User: What surface does this minibinder cover on its target, a PTS EIIB type-2 domain-containing protein from Paenibacillus?

Target: MTLKINVVCTSGLGTSLMIRIHLEALLREQGLRADIEHMDVASLGLSPAADLIVGAHHIADSLPPRLLEQAEWIPLENMTDRNYLRTKLLESPRFLAWREREKGLRE

Starting binder: GRRRLERRIREIYEEVKREYLAGDPIVIEIAERTLDEHFRRYGGLEEMSDRELLEKLLSNYLELVEQDPKFREFYKRLRKLLN

The two are predicted to dock like this:
């Protein structure tokens, strides 16, 4: 099962694309692949459900509450530090559970 | 028209890449994918004027400048096109 990550920012392009590029690099380092889409907040509410929603921590109040009940929200205070992003992923129970399944299937 | 504007923007980007961004593959990837996505999303929208398209692009790059000053030179040169 492919992990779905929606990366969100206000404009749906600059910051969210930057985060997406860093996430793609982090997963590639581990030989992993997820379904990552970047978007604005409005598009998030119209999009299929994701496993993880990632974005700047201060936009949390703009997110539809129903989506936060179904997906794990990963708030970021830094969008350019790859080591920080790695730490935030490793703190995510849903990401860790998925990674364990992916490693088991590859063996 | 729209194609001429895109061509000019990409020429400016290539100058900035060569002069300011060499050796930074992540910054280059972000900048280029932002341009490509911008024109893919908005380049075909007839209701959006060339000025509106450029202003939207500037807004997106202003976000990037706020995160990393390496985007500043391209943003600055793009702003000159509004004049």
């Amino acid at each position: 099962m492919t992990l779905k990550i929606n990366v969100v920012c206000t404009s749906g392009l600059g910051t969210s694309l930057m985060i997406r590029i860093h996430l793609e690099a982090l997963l590639r380092e581990q030989g992993l692949r997820a379904d990552i889409e970047h978007m604005d907040v409005a598009s998030l509410g119209l999009s299929p459900a994701a496993d993880l929603i990632v974005g700047a921590h201060h936009i949390a109040d703009s997110l539809p509450p129903r989506l936060l009940e179904q997906a794990e929200w990963i708030p970021l205070e830094n969008m350019t530090d790859r080591n920080y992003l790695r730490t935030k992923l490793l703190e995510s129970p849903r990401f860790l559970a998925w990674r364990e399944r992916e490693k088991g299937l590859r063996e | 028209g729209r194609r001429r504007l895109e061509r000019r923007i990409r020429e400016i980007y290539e100058e900035v890449k060569r002069e300011y961004l060499a050796g930074d593959p992540i910054v280059i990837e972000i900048a280029e994918r932002t341009l490509d996505e911008h024109f893919r999303r908005y380049g075909g929208l007839e209701e959006m004027s060339d000025r509106e398209l450029l202003e939207k692009l500037l807004s997106n790059y202003l976000e990037l400048v706020e995160q990393d000053p390496k985007f500043r030179e391209f943003y600055k040169r793009l702003r000159k096109l509004l004049n």

Advisor: Its second and third helices cover the target's Ser11–Leu13 loop and the following helix, which presents Gly14, Thr15 and the hydrophobic Leu17, Met18 and Ile21. All structures and effects on binding here are computed, not measured.

User: What do the binder mutations Glu63Ser and Leu64Met do?

Advisor: In helix 3, Glu63 hydrogen-bonds to target Ser11 and Thr15, while Leu64 rests against target Gly14 and Met18. Predicted affinity is about unchanged, so the starting design remains the parent. Met64 keeps leucine's contacts, but Ser63 only grazes target Thr15. Either the glutamate's bonds are dispensable or methionine compensates.

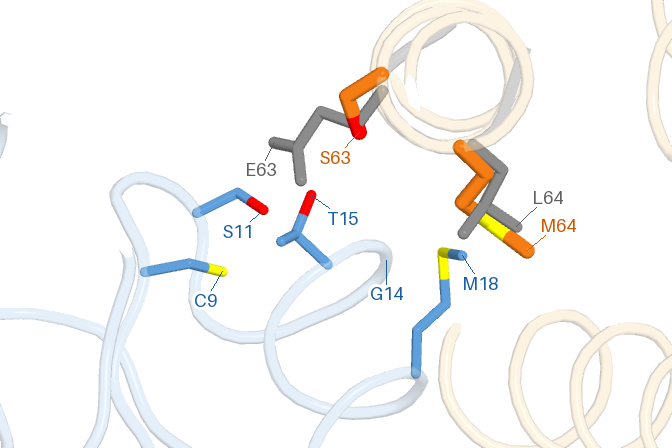
Glu63Ser and Leu64Met near target Ser11, Thr15 and Met18, with old side chains gray, new ones orange and target residues blue. Only one of the repeated predictions is pictured each time, with dashes for its possible hydrogen bonds; the discussion ignores those that don't recur across predictions.

User: And Glu29Leu, Glu63Trp and Gln67Asn?

Advisor: Glu29 touches target Ile21, Glu63 bonds to target Ser11 and Thr15, and Gln67 meets target Met18 and Met79. This mutant ranks far worse. It has no reliable docking arrangement, so crowding by tryptophan is only a possibility.

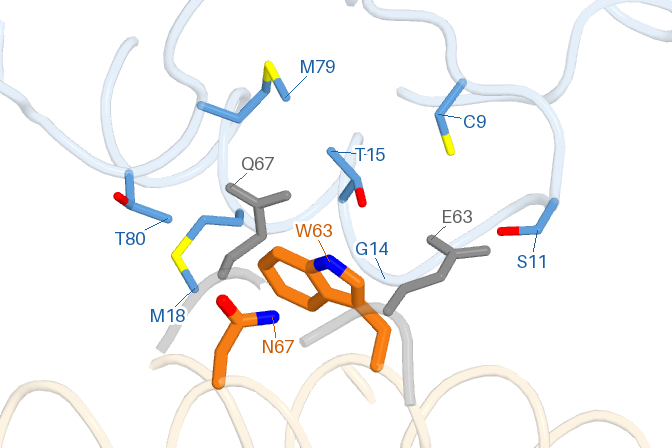
Glu63Trp and Gln67Asn near target Ser11, Thr15, Met18 and Met79.

User: What about His38Ser with Gln67Trp?

Advisor: Binder His38 brushes target Leu13, and Gln67 lies against target Met18 and Met79. Computed binding goes up, making this the parent. Ser38 remains peripheral, while Trp67 meets both methionines. Its ring may cover them better, though neither mutation is tested alone.

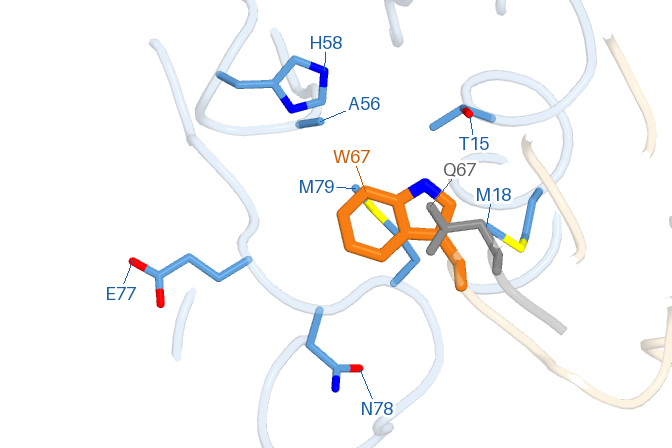
Gln67Trp beside target Met18 and Met79.

User: How do Arg33Trp, Thr34Tyr and Glu37Leu fare?

Advisor: In helix 2, Arg33 lies across target Leu17 and Ile21 and forms a salt bridge with target Glu24. Thr34 skims target Leu17, and Glu37 touches target Leu13 and hydrogen-bonds to target His38. Predicted affinity decreases sharply. The mutant cannot be placed confidently; lost polar pairings and added bulk could both contribute.

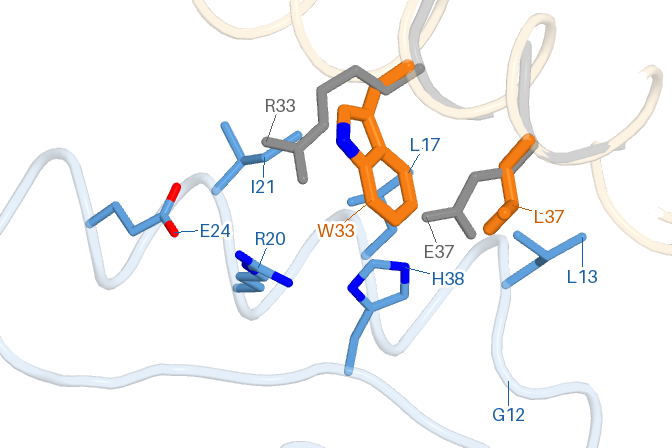
Arg33Trp and Glu37Leu, overlaid on the parent's pose, near target Leu13, Glu24 and His38.

User: What happens with Arg41Lys and Leu64Gly?

Advisor: Arg41 bonds to the backbone of target Ser11 and Gly12 and touches target Leu13; Leu64 covers target Gly14 and Met18. The mutant is predicted to bind much more weakly, with uncertain geometry. Lysine may not reproduce arginine's hydrogen bonds, and glycine removes a hydrophobic side chain and may loosen the helix.

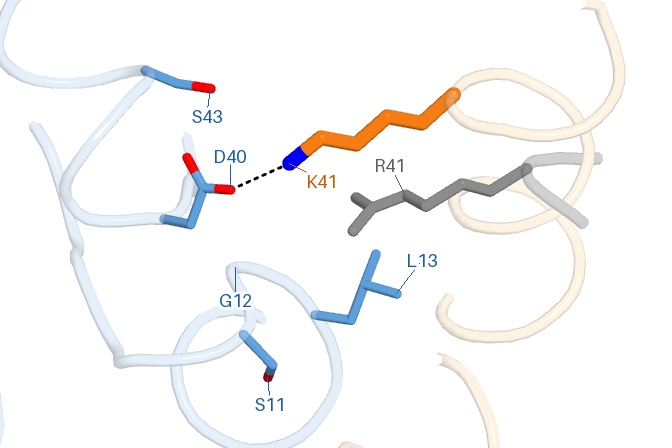
Arg41Lys beside target Ser11, Gly12 and Leu13.

User: And Arg33Ala, Arg41Asp and Leu64Ala?

Advisor: The original residues respectively supply the salt bridge to target Glu24, bonds to the target loop's backbone, and contact with target Gly14 and Met18. Computed binding goes down steeply. No dependable complex emerges, plausibly because the shorter side chains cannot reach those partners.

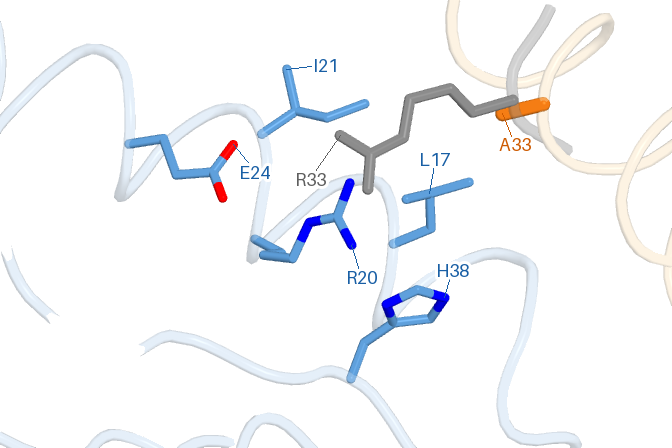
Arg33Ala near target Leu17, Ile21 and Glu24.

User: What do Ile30Ala and Asn60Met do?

Advisor: Ile30 contacts target Met18 and Ile21, and Asn60 touches target Leu13. The pair is expected to reduce affinity. Met60 still meets target Leu13, but Ala30 keeps only target Met18. Contacts shift elsewhere too: target Ile21 loses binder Arg33 and gains binder Ile26. Alanine may leave this hydrophobic patch underfilled.

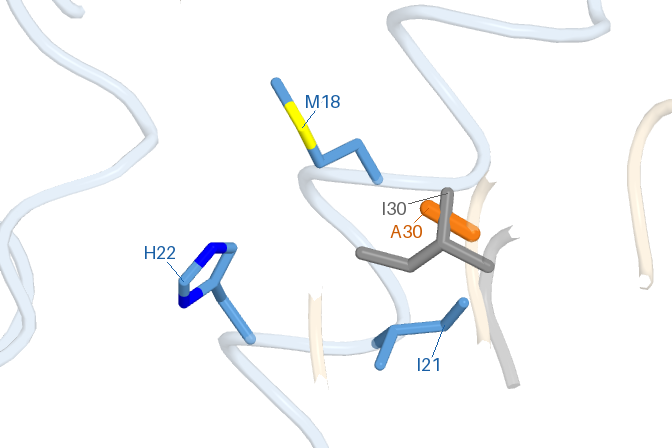
Ile30Ala near target Met18, Ile21 and His22.

User: How about Glu6Met, Arg40Ser and Asn60Tyr?

Advisor: Glu6 and Arg40 make no consistent target contact, while Asn60 meets target Leu13. Predicted affinity increases, and all three mutations enter the parent. Tyr60 reaches target Ser11 as well as Leu13, whereas Met6 and Ser40 stay off the interface. Broader coverage of the loop is a plausible reason, though the others could help indirectly.

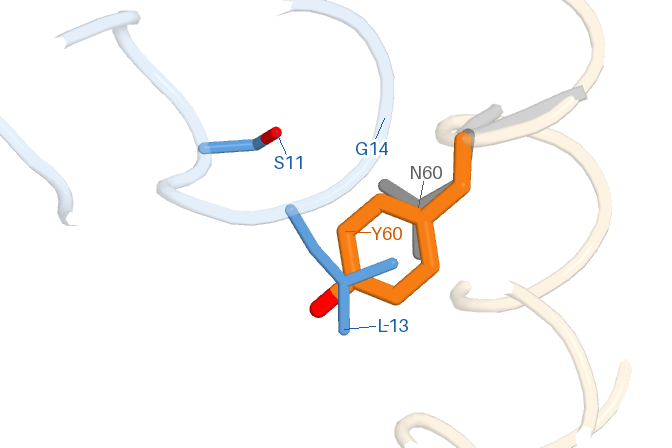
Asn60Tyr beside target Ser11, Leu13 and Gly14.

User: And Thr34Tyr with Glu63His?

Advisor: Thr34 lightly touches target Leu13 and Leu17; Glu63 bonds to target Ser11 and Thr15. The mutant ranks much worse. Tyr34 gains bonds to the backbone of target Gly14 and Met18, but His63 disengages, binder Tyr60 loses target Ser11, and binder Glu37 loses its bond to target His38. The new ring may wedge the surfaces out of register.

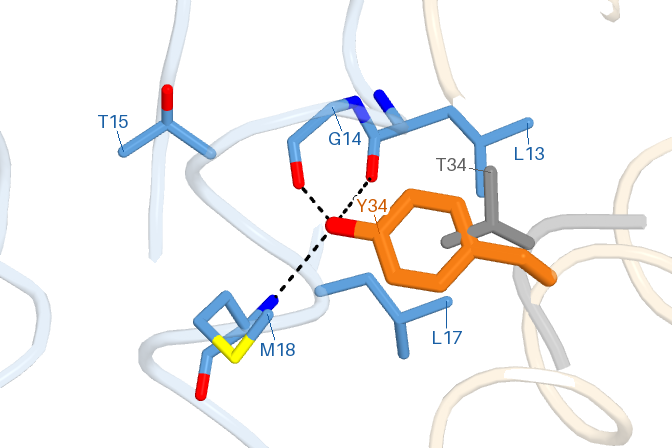
Thr34Tyr near target Gly14, Leu17 and Met18.

User: What about Gly23Glu, Tyr60Asp and Leu64Ile?

Advisor: Gly23 sits in a loop off the interface, Tyr60 covers target Ser11 and Leu13, and Leu64 meets target Gly14 and Met18. Predicted affinity decreases greatly. Glu23 finds no partner, Asp60 retains only target Leu13, and Ile64 only target Gly14. Reduced packing by helix 3 probably contributes.

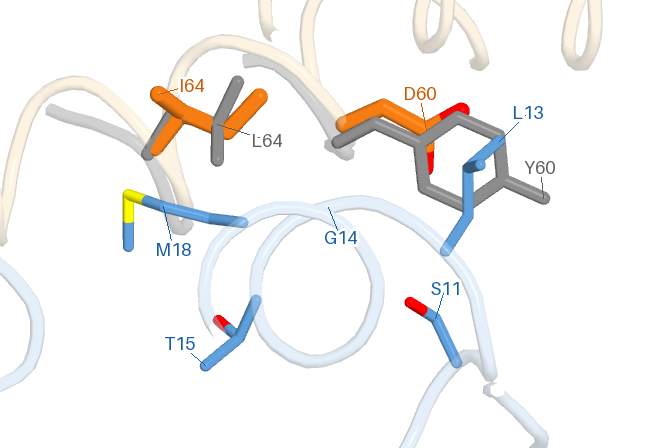
Tyr60Asp and Leu64Ile near target Ser11, Leu13, Gly14 and Met18.

User: How do Tyr20Arg and Trp67Glu fare?

Advisor: Tyr20, in helix 1, has no lasting target contact; Trp67 touches target Thr15, Met18, Ala56 and Met79. This mutant is predicted to bind more tightly and becomes the parent. Glu67 keeps both methionines, Arg20 stays off the interface, and binder Tyr60 gains target Gly14. These contacts do not clearly explain the gain, but they suggest binder position 67 needs no ring.

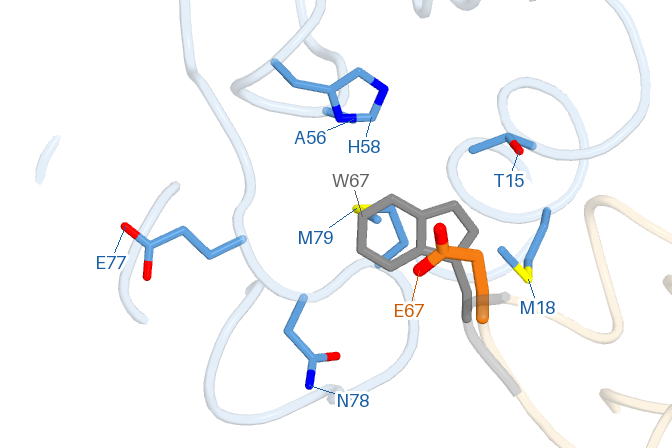
Trp67Glu near target Thr15, Met18, Ala56 and Met79.

User: And Glu37Asp with Arg41Gln?

Advisor: Both original residues touch target Leu13; Glu37 also bonds to target His38, and Arg41 to the backbone of target Gly12. Computed binding goes down markedly. Asp37 keeps its hydrogen bond but loses its packing, and Gln41 has no persistent contact. Both replacements may be too short.

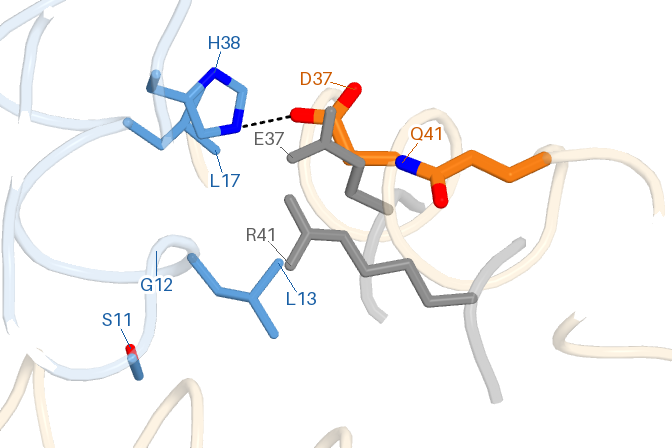
Glu37Asp and Arg41Gln near target Gly12, Leu13 and His38.

User: What do Arg41Ser and Glu63Leu do?

Advisor: Arg41 engages target Gly12 and Leu13, and Glu63 bonds to target Ser11 and Thr15. The pair is expected to reduce affinity substantially. Its placement is uncertain, but serine probably cannot reach the loop, and leucine offers the target's hydroxyls no partner.

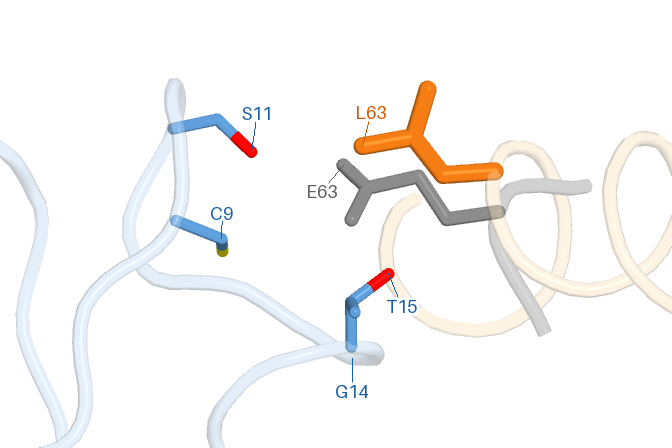
Glu63Leu near target Ser11 and Thr15.

User: How about Ile26Tyr with Glu37Asp?

Advisor: Ile26 rests on target Ile21 and His22, and Glu37 on target Leu13 and His38. The mutant ranks far worse, with no trustworthy pose. Tyrosine could be too bulky, or aspartate too short.

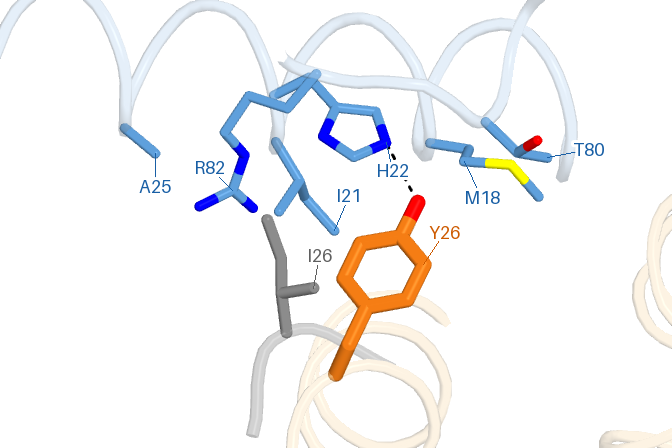
Ile26Tyr near target Ile21 and His22.

User: And Tyr60Asp with Leu64Phe?

Advisor: Tyr60 spans target Ser11, Leu13 and Gly14, while Leu64 meets target Gly14 and Met18. Predicted affinity decreases steeply, and the new contacts are unresolved. Aspartate likely covers less of the loop, and rigid phenylalanine may not fit where leucine or methionine does.

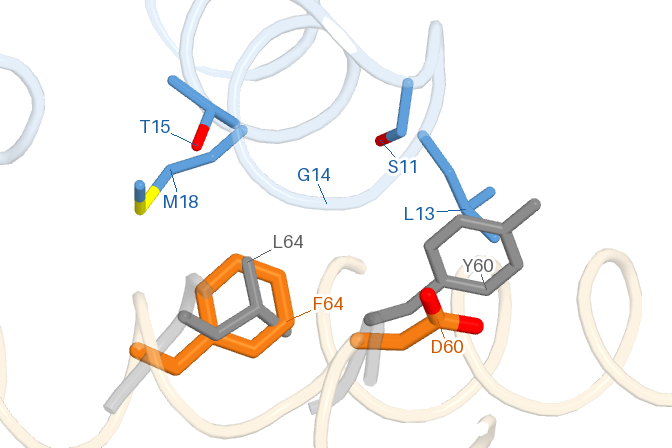
Tyr60Asp and Leu64Phe near target Leu13, Gly14 and Met18.

User: What happens with Tyr60Asn and Asp68Ser?

Advisor: Tyr60 covers target Ser11, Leu13 and Gly14; Asp68, in a loop, grazes target Thr80. The mutant is predicted to bind far more weakly. Asn60 hydrogen-bonds to target Ser11 and touches target Leu13 but misses target Gly14, and Ser68 makes no stable contact. A hydrogen bond seems a poor substitute for the ring, although losing Asp68 may also matter.

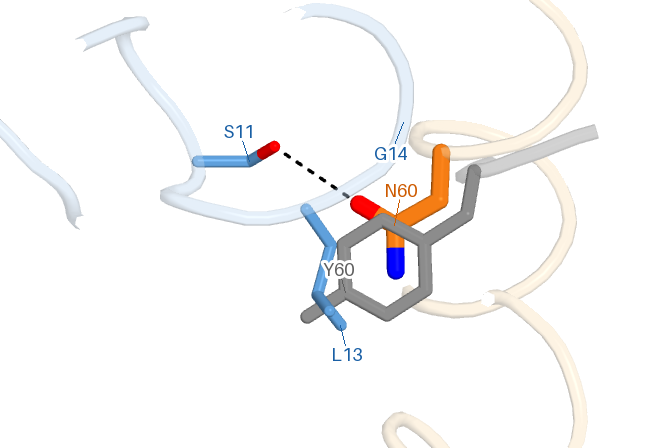
Tyr60Asn beside target Ser11, Leu13 and Gly14.

User: Which design ranks best, and what does this target want?

Advisor: The best carries Glu6Met, Tyr20Arg, His38Ser, Arg40Ser, Asn60Tyr and Gln67Glu. It ranks far better than the start and has a confidently predicted interface.

Its sequence: GRRRLMRRIREIYEEVKRERLAGDPIVIEIAERTLDESFSRYGGLEEMSDRELLEKLLSYYLELVEEDPKFREFYKRLRKLLN

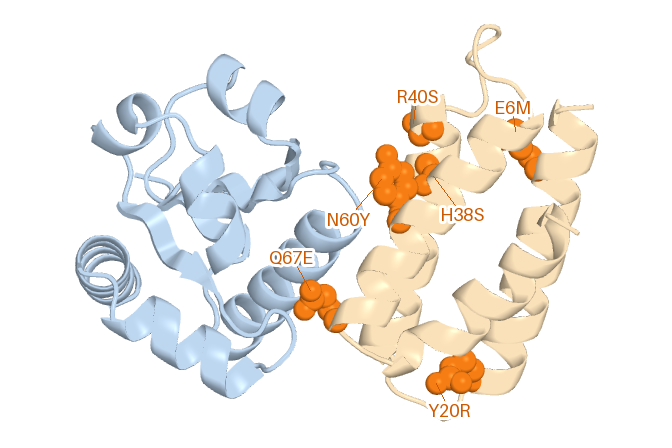
The final complex, with the target pale blue, the binder pale orange and side chains that differ from the start as orange spheres.

The predictions favor hydrophobic cover of the target helix, flanked by long polar side chains. On the binder, that means aliphatic Ile26, Ile30 and Leu64 over target Met18 and Ile21, and aromatic Tyr60 over the target loop. Binder Arg33 reaches target Glu24, binder Glu37 reaches target His38, and binder Arg41 bonds to the loop's backbone. Binder Glu63 pairs with target Ser11 and Thr15, though Glu63Ser is tolerated alongside Leu64Met. Either tryptophan or glutamate at binder position 67 can meet target Met18 and Met79.

They disfavor shortening binder residues 30, 33, 37 or 41, removing the ring at 60, adding rings at 26 or 34, placing leucine or a ring at 63, and using tiny, beta-branched or aromatic residues at 64. Because every mutant combines mutations, each single-position preference remains an inference.